# A minibinder against arsenate reductase ArsC

The target is arsenate reductase ArsC from Pseudomonadota.

Target sequence: MSDRVFNVLFLCKGNSARSIIAEAYLRSRNNSRLRAFSAGSTPLGYVQPLALDVLREAGVSTEGLRSKSWNEFSGPNAPVMDLVINLCEETRGEDCPSWPGRPATAYWAIPDPAAIKGTEIQKRVAYAHALTYLKRRADFLEHFSPEQLANLARHKYTGPSLDDDQGATA

Starting binder sequence: MSERERLKEELRELERNAPRVVDRFVRENPDLPEEEARRGAEAVRAIAREMQDDADAILAAGDNSMIQLLRAFIKEMEQ

Folding the sequences together gives this model.
Amino acid sequence: MSDRVFNVLFLCKGNSARSIIAEAYLRSRNNSRLRAFSAGSTPLGYVQPLALDVLREAGVSTEGLRSKSWNEFSGPNAPVMDLVINLCEETRGEDCPSWPGRPATAYWAIPDPAAIKGTEIQKRVAYAHALTYLKRRADFLEHFSPEQLANLARHKYTGPSLDDDQGATA
Amino acid sequence: MSERERLKEELRELERNAPRVVDRFVRENPDLPEEEARRGAEAVRAIAREMQDDADAILAAGDNSMIQLLRAFIKEMEQ
């Protein structure tokens, strides 16, 4: 029986743009085996209007999206995360909580659309690009079973290699 | 060769191999759904290409499980 729901937590600093977009998009996939969440280390307390705009323009529901602290996911009554994905440029988790269940961890190098200081059009393009990046990676997650994703936590990437994976699980 | 160039070379290898591996997989497994396998290979190619542009950020982070996911997909197709 494989009815287990795989919980994915997207992190960024403010939980106002990239992690919100990722949560909303993955949730919109309606995959019965995946559940999406988001949080921030220093939540802004609101969602960026342009993040909401890009989601609505893509037909993705924005219901229930809020900026929230990652402390909501570190307590004993929090949902146990299976995968934690850092979207922040500074992704060293030196202040990161000890997550219940020792989830797999990942860093997705995605440009921060909120950092753009140009025209309104340039800002909107940046948010559209962020959605495109996050869509592609989130869709790819749907290929893997919970067991496959959990196994990656035990075999962290150790740097560039031209050889086959060292110490691959047997 | 620098770590940055080695990372980019690994990503180029993933980008190049994905279509070759999926073509072989589909041929050898005609009863399995082709569309999902090809969609996964297209994702590997596209993500690997995008990551080549972000090599400095990836190296600074020190942990990139996305590369492991890309490699896992390829290995799964090769069995």

Every structure and binding outcome described here is a computational prediction, not a measurement.

## The target's strand and the R136 region

The first mutant combines A61S, in binder helix 2, with A72L, in helix 3, and its predicted binding is much stronger than that of the starting design. Binder A61 only grazes target R92 and Y107, whereas serine settles against Y107. Binder A72 hardly reaches target F144, whereas leucine lies against both F144 and Q148. Elsewhere, binder D63 gains contact with target A106 and a hydrogen bond to the Y107 backbone, and binder M66 reaches target F140.

A closer fit along the strand and more buried nonpolar surface may both help, but neither change can take the credit alone. Both are carried forward into the reference, the best design so far, from which each new mutant is made.

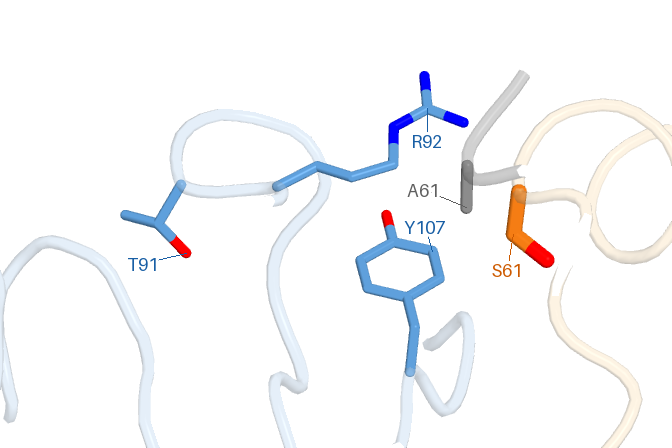
Binder change A61S near target T91, R92 and Y107, with the old side chain in gray, the new one in orange and target residues in blue. Throughout, dashed lines are the polar contacts of just the one model drawn; the text goes by what most predictions agree on, which may be fewer bonds.

With A46F, in helix 2, the mutant outperforms the reference in silico. Alanine and phenylalanine both touch target R136, but the ring can probably cover more of the arginine's long side chain. Binder R71 gains a hydrogen bond to the backbone of target G159, and binder E10 replaces R6 as a partner of target P160. F46 joins the reference.

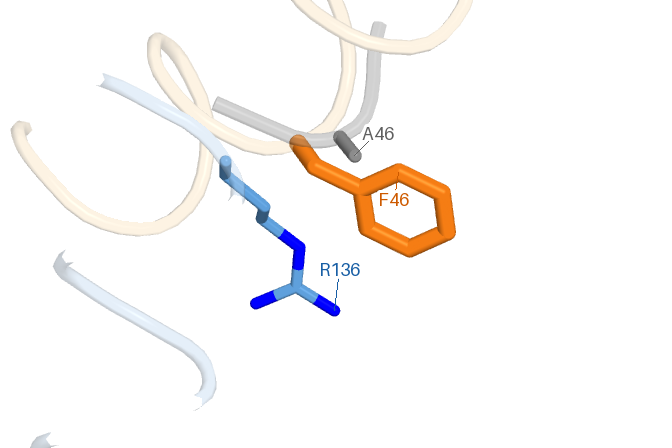
Binder change A46F beside target R136.

E50K and S61G, made together in helix 2, leave predicted binding far weaker. In the reference, binder E50 forms salt bridges with target R136 and R137, and binder S61 rests against target Y107. The mutant cannot be placed reliably on the target, so its contacts are unknown. Lysine would be expected to repel the arginines, while glycine gives up a side chain and may loosen the helix end. The two effects cannot be separated here.

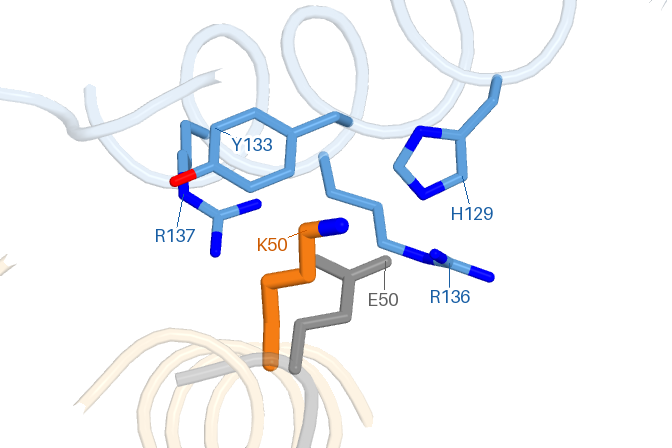
Binder change E50K, overlaid on the reference pose, near target H129, Y133, R136 and R137.

## The aromatic surfaces at F140 and Y157

F73W, in helix 3, underperforms the reference in silico by a wide margin. The original phenylalanine meets the ring of target F140, but no dependable arrangement of the complex emerges with tryptophan. The larger indole may not fit the available space, which suggests that shape matters here as well as aromatic character.

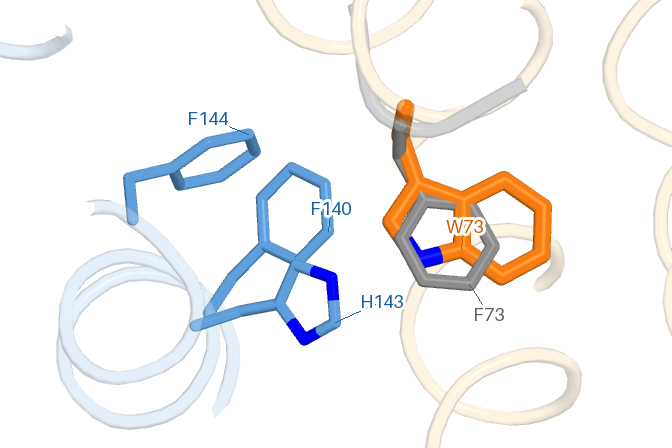
Binder change F73W, overlaid on the reference pose, with target F140, H143 and F144.

Also in helix 3, I67L leaves predicted binding about the same. Isoleucine touches target Y157, while leucine, which branches farther from the backbone, finds no lasting partner. Hydrogen bonds from binder N64 and R71 to the target backbone, at H155 and G159 respectively, disappear too. These contacts seem dispensable in this setting, but with nothing gained, the reference keeps I67.

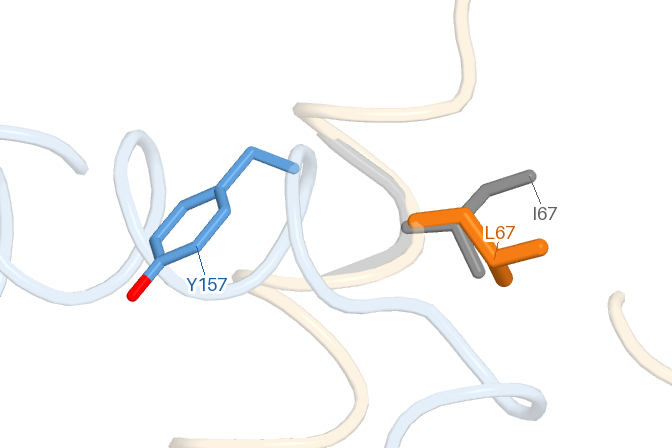
Binder change I67L next to target Y157.

Predicted binding is much weaker with L7Y, in helix 1. Leucine sits against target Y157, but the tyrosine that replaces it makes no consistent contact with the target. The backbone hydrogen bond between binder R6 and target Y157 is lost, along with the close packing of binder E50 against target R136 and binder S61 against target Y107. Such scattered losses suggest that the bulkier, more polar ring disturbs how the whole binder is seated.

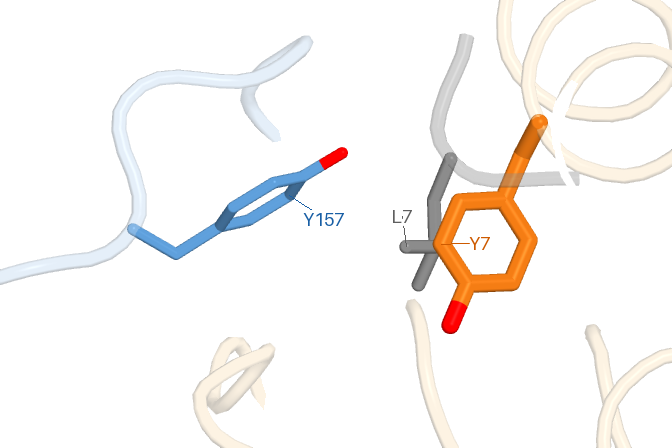
Binder change L7Y next to target Y157.

## The flank of R136

F46L, in helix 2, performs on a par with the reference in silico. Leucine lies against target R136 as phenylalanine does, although binder L69 loses touch with target F140 and binder R71 loses its hydrogen bond to target G159. Taken with A46F, this suggests that position 46 benefits from nonpolar bulk beyond alanine, with no special need for a ring. F46 stays in the reference.

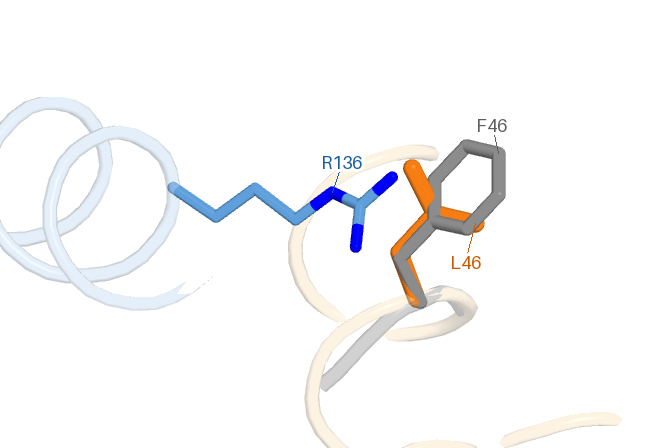
Binder change F46L beside target R136.

## The loop around Y157

The helix 1 change E3Q makes no appreciable difference to predicted binding. Glutamate only brushes target Y157, and glutamine makes similarly faint contact with Y157, T158 and G159. Binder N64 also stops leaning on target Y157. The negative charge at this peripheral position appears to matter little, and the change is not kept.

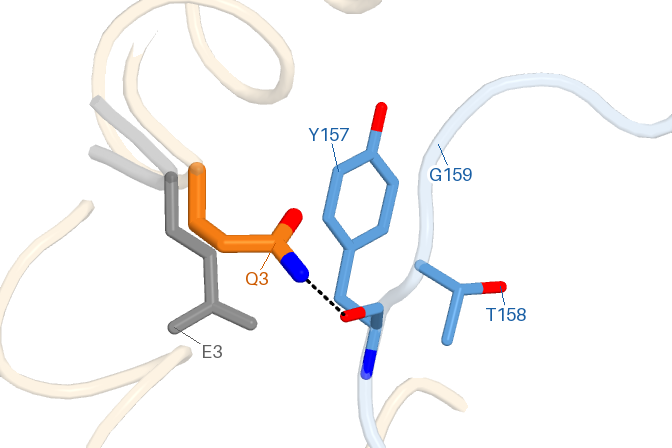
Binder change E3Q near target Y157, T158 and G159.

The mutant carrying L59A, in helix 2, greatly underperforms in silico. Leucine reaches target Y157, whereas alanine has no persistent contact with the target. Y157 also loses its hydrogen bonds with binder R6 and E10 and its contact with binder L7. L59 probably forms part of a seat for this tyrosine, shared between helices 1 and 2, so that shortening one side chain undoes the neighboring interactions as well.

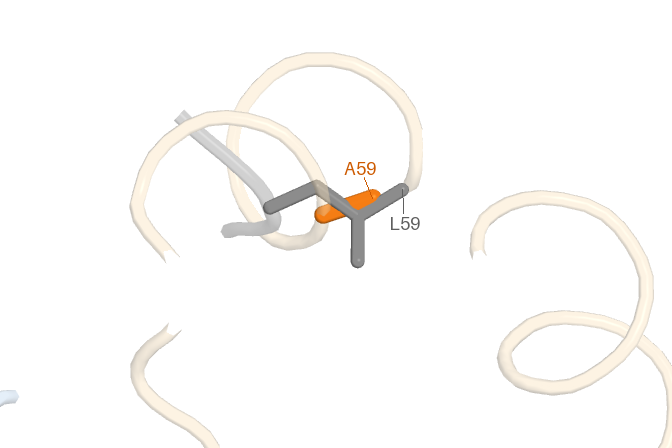
Binder change L59A, with the reference binder overlaid on the mutant's pose and no target residue near enough to draw.

When L7D in helix 1 is paired with K75G in helix 3, predicted binding is far weaker. In the reference, binder L7 touches target Y157 and binder K75 has no regular partner on the target. The mutant has no trustworthy pose to compare. Aspartate puts a charge where a nonpolar side chain meets a ring, and glycine may destabilize helix 3, so either change or both could be responsible.

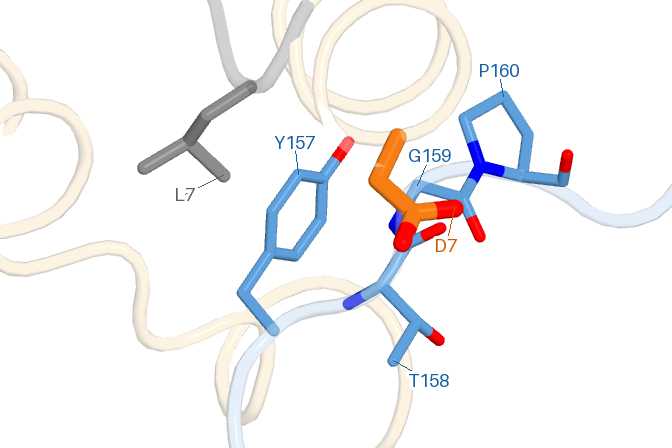
Binder change L7D, overlaid on the reference pose, with target Y157, T158, G159 and P160.

## The strand edge and the binder's turn

D54N in helix 2 and S65N at the start of helix 3 together give much weaker predicted binding. Binder D54 skims target A109 and Y133, and asparagine there holds no stable contact. Binder S65 touches target A106, and its replacement keeps that contact, adds T105 and L152, and hydrogen bonds to the T105 backbone.

Farther away, however, binder R6 and E10 lose their hydrogen bonds with target Y157, and binder I47 parts from target R136. One change or both may shift the binder, so a richer local set of contacts need not mean a better interface.

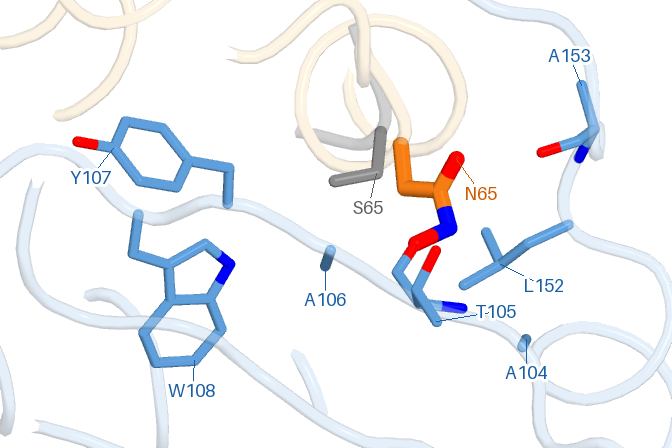
Binder change S65N among target residues A104 to W108, L152 and A153.

N64T, in the turn between helices 2 and 3, roughly matches the reference in silico. Asparagine contacts target H155 and Y157, and its backbone hydrogen bonds to that of H155. Threonine still bonds to the H155 backbone and rests against target K156 and Y157, while binder S65 gains contact with target L152. The exchange looks like an even trade, and the reference retains N64.

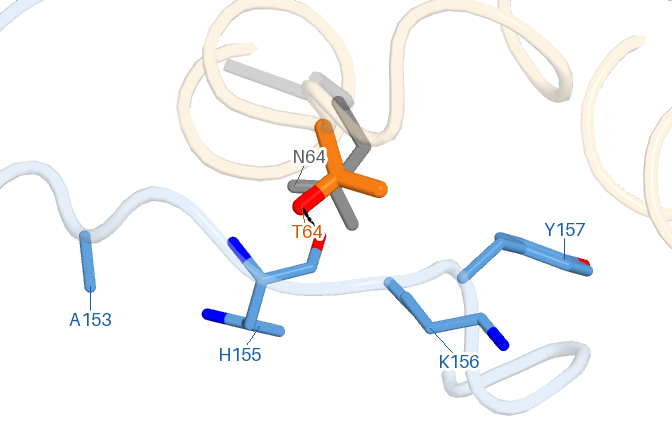
Binder change N64T with target A153, H155, K156 and Y157.

One position earlier, D63N underperforms heavily in silico. The aspartate fits against target A106 and Y107 and hydrogen bonds to the Y107 backbone, while the mutant's position on the target is uncertain. Asparagine is nearly the same size, but it removes the charge and replaces a hydrogen bond acceptor with a donor. The carboxylate itself therefore seems to be what suits this stretch of strand.

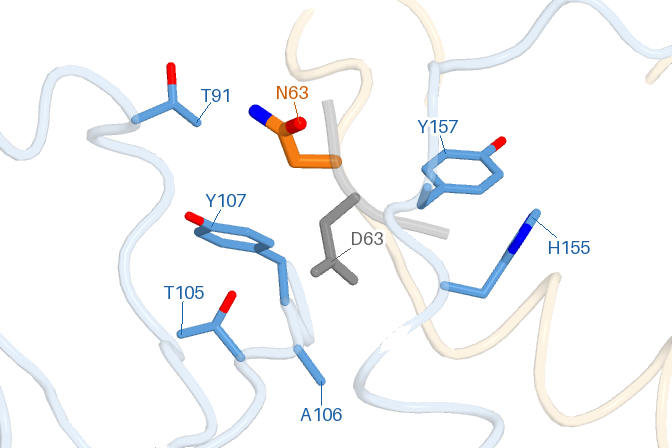
Binder change D63N with target T105, A106 and Y107 and nearby T91, H155 and Y157.

## The helical face from R136 to F140

I47Q, in helix 2, makes predicted binding much weaker. Isoleucine nestles among target R136, R137 and F140, and with glutamine the prediction settles on no convincing complex. The arginine stems and the phenyl ring offer a largely nonpolar surface, where an amide would probably shed water without finding replacement hydrogen bonds.

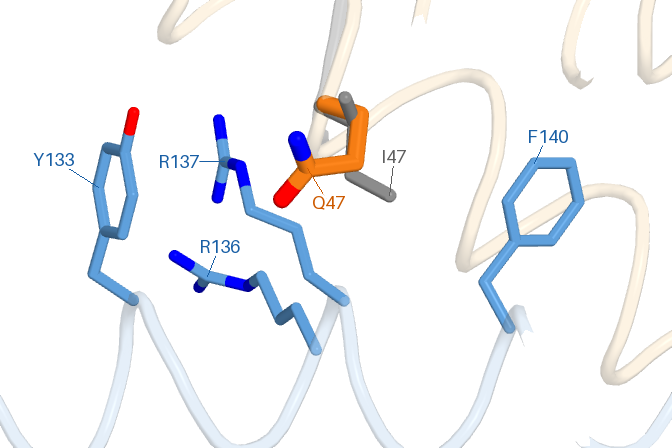
Binder change I47Q, overlaid on the reference pose, with target Y133, R136, R137 and F140.

Combining L7M in helix 1 with I47W in helix 2 yields a mutant that severely underperforms in silico. The changes alter the binder's contacts with two separate patches, target Y157 and the R136 to F140 face, and no reliable binding mode remains. Tryptophan may be too large for the space isoleucine fills, and flexible methionine may support Y157 less well than leucine. Neither is tested alone, so the cause stays open.

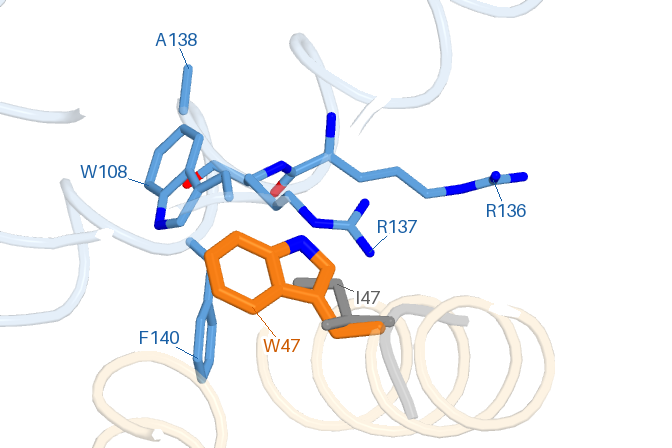
Binder change I47W, overlaid on the reference pose, with target W108, R136, R137, A138 and F140.

With A43L, in helix 2, predicted binding is stronger than for the reference. Alanine touches only target F140, whereas leucine keeps that contact and extends to R136 and D139. The longer side chain apparently fills spare room along the target helix and buries more surface. The change is kept.

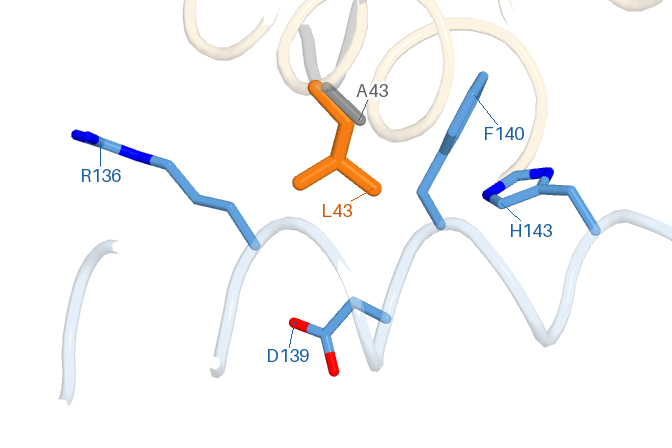
Binder change A43L with target R136, D139, F140 and H143.

## The whole interface

The best design overall carries A43L, A46F, A61S and A72L. Its predicted binding is much stronger than that of the starting design, and its interface is modelled with confidence.

Final binder sequence: MSERERLKEELRELERNAPRVVDRFVRENPDLPEEEARRGAELVRFIAREMQDDADAILASGDNSMIQLLRLFIKEMEQ

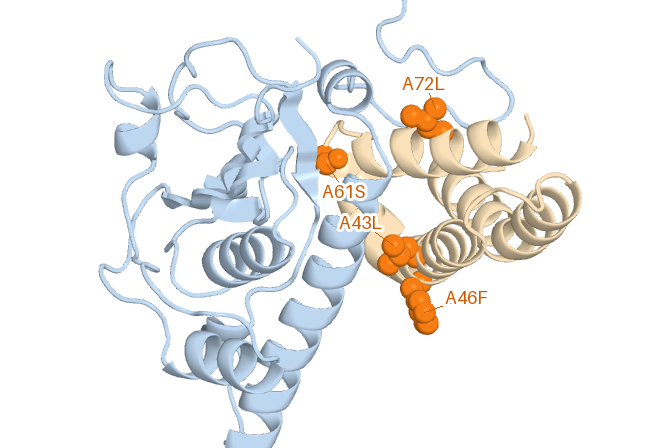
The final complex, with the target in pale blue, the binder in pale orange and side chains that differ from the start as orange spheres.

The predictions favor a binder that covers target F140, F144 and the adjoining arginine stems with well-fitted nonpolar side chains. Binder L43, V44, I47, M66, L69, L70, L72 and F73 form that surface. Leucine is preferred to alanine at position 43, and either phenylalanine or leucine serves at 46. Extra bulk is disfavored at 73, as is a polar amide at 47. Alongside this patch, glutamate at binder position 50 complements target R136 and R137, although its reversal is tested only with a second change.

At the target's strand, the predictions favor aspartate at binder position 63, bonded to the Y107 backbone, with S61 nearby, whose benefit cannot be separated from that of L72. Around target Y157, they favor leucines at binder positions 7 and 59, accompanied by a hydrogen bond from E10. Binder positions 3, 64 and 67 tolerate conservative changes. The moves to avoid, on this computed evidence, are neutralizing D63, shortening L59, making I47 polar, and putting larger aromatic side chains in place of L7 or F73.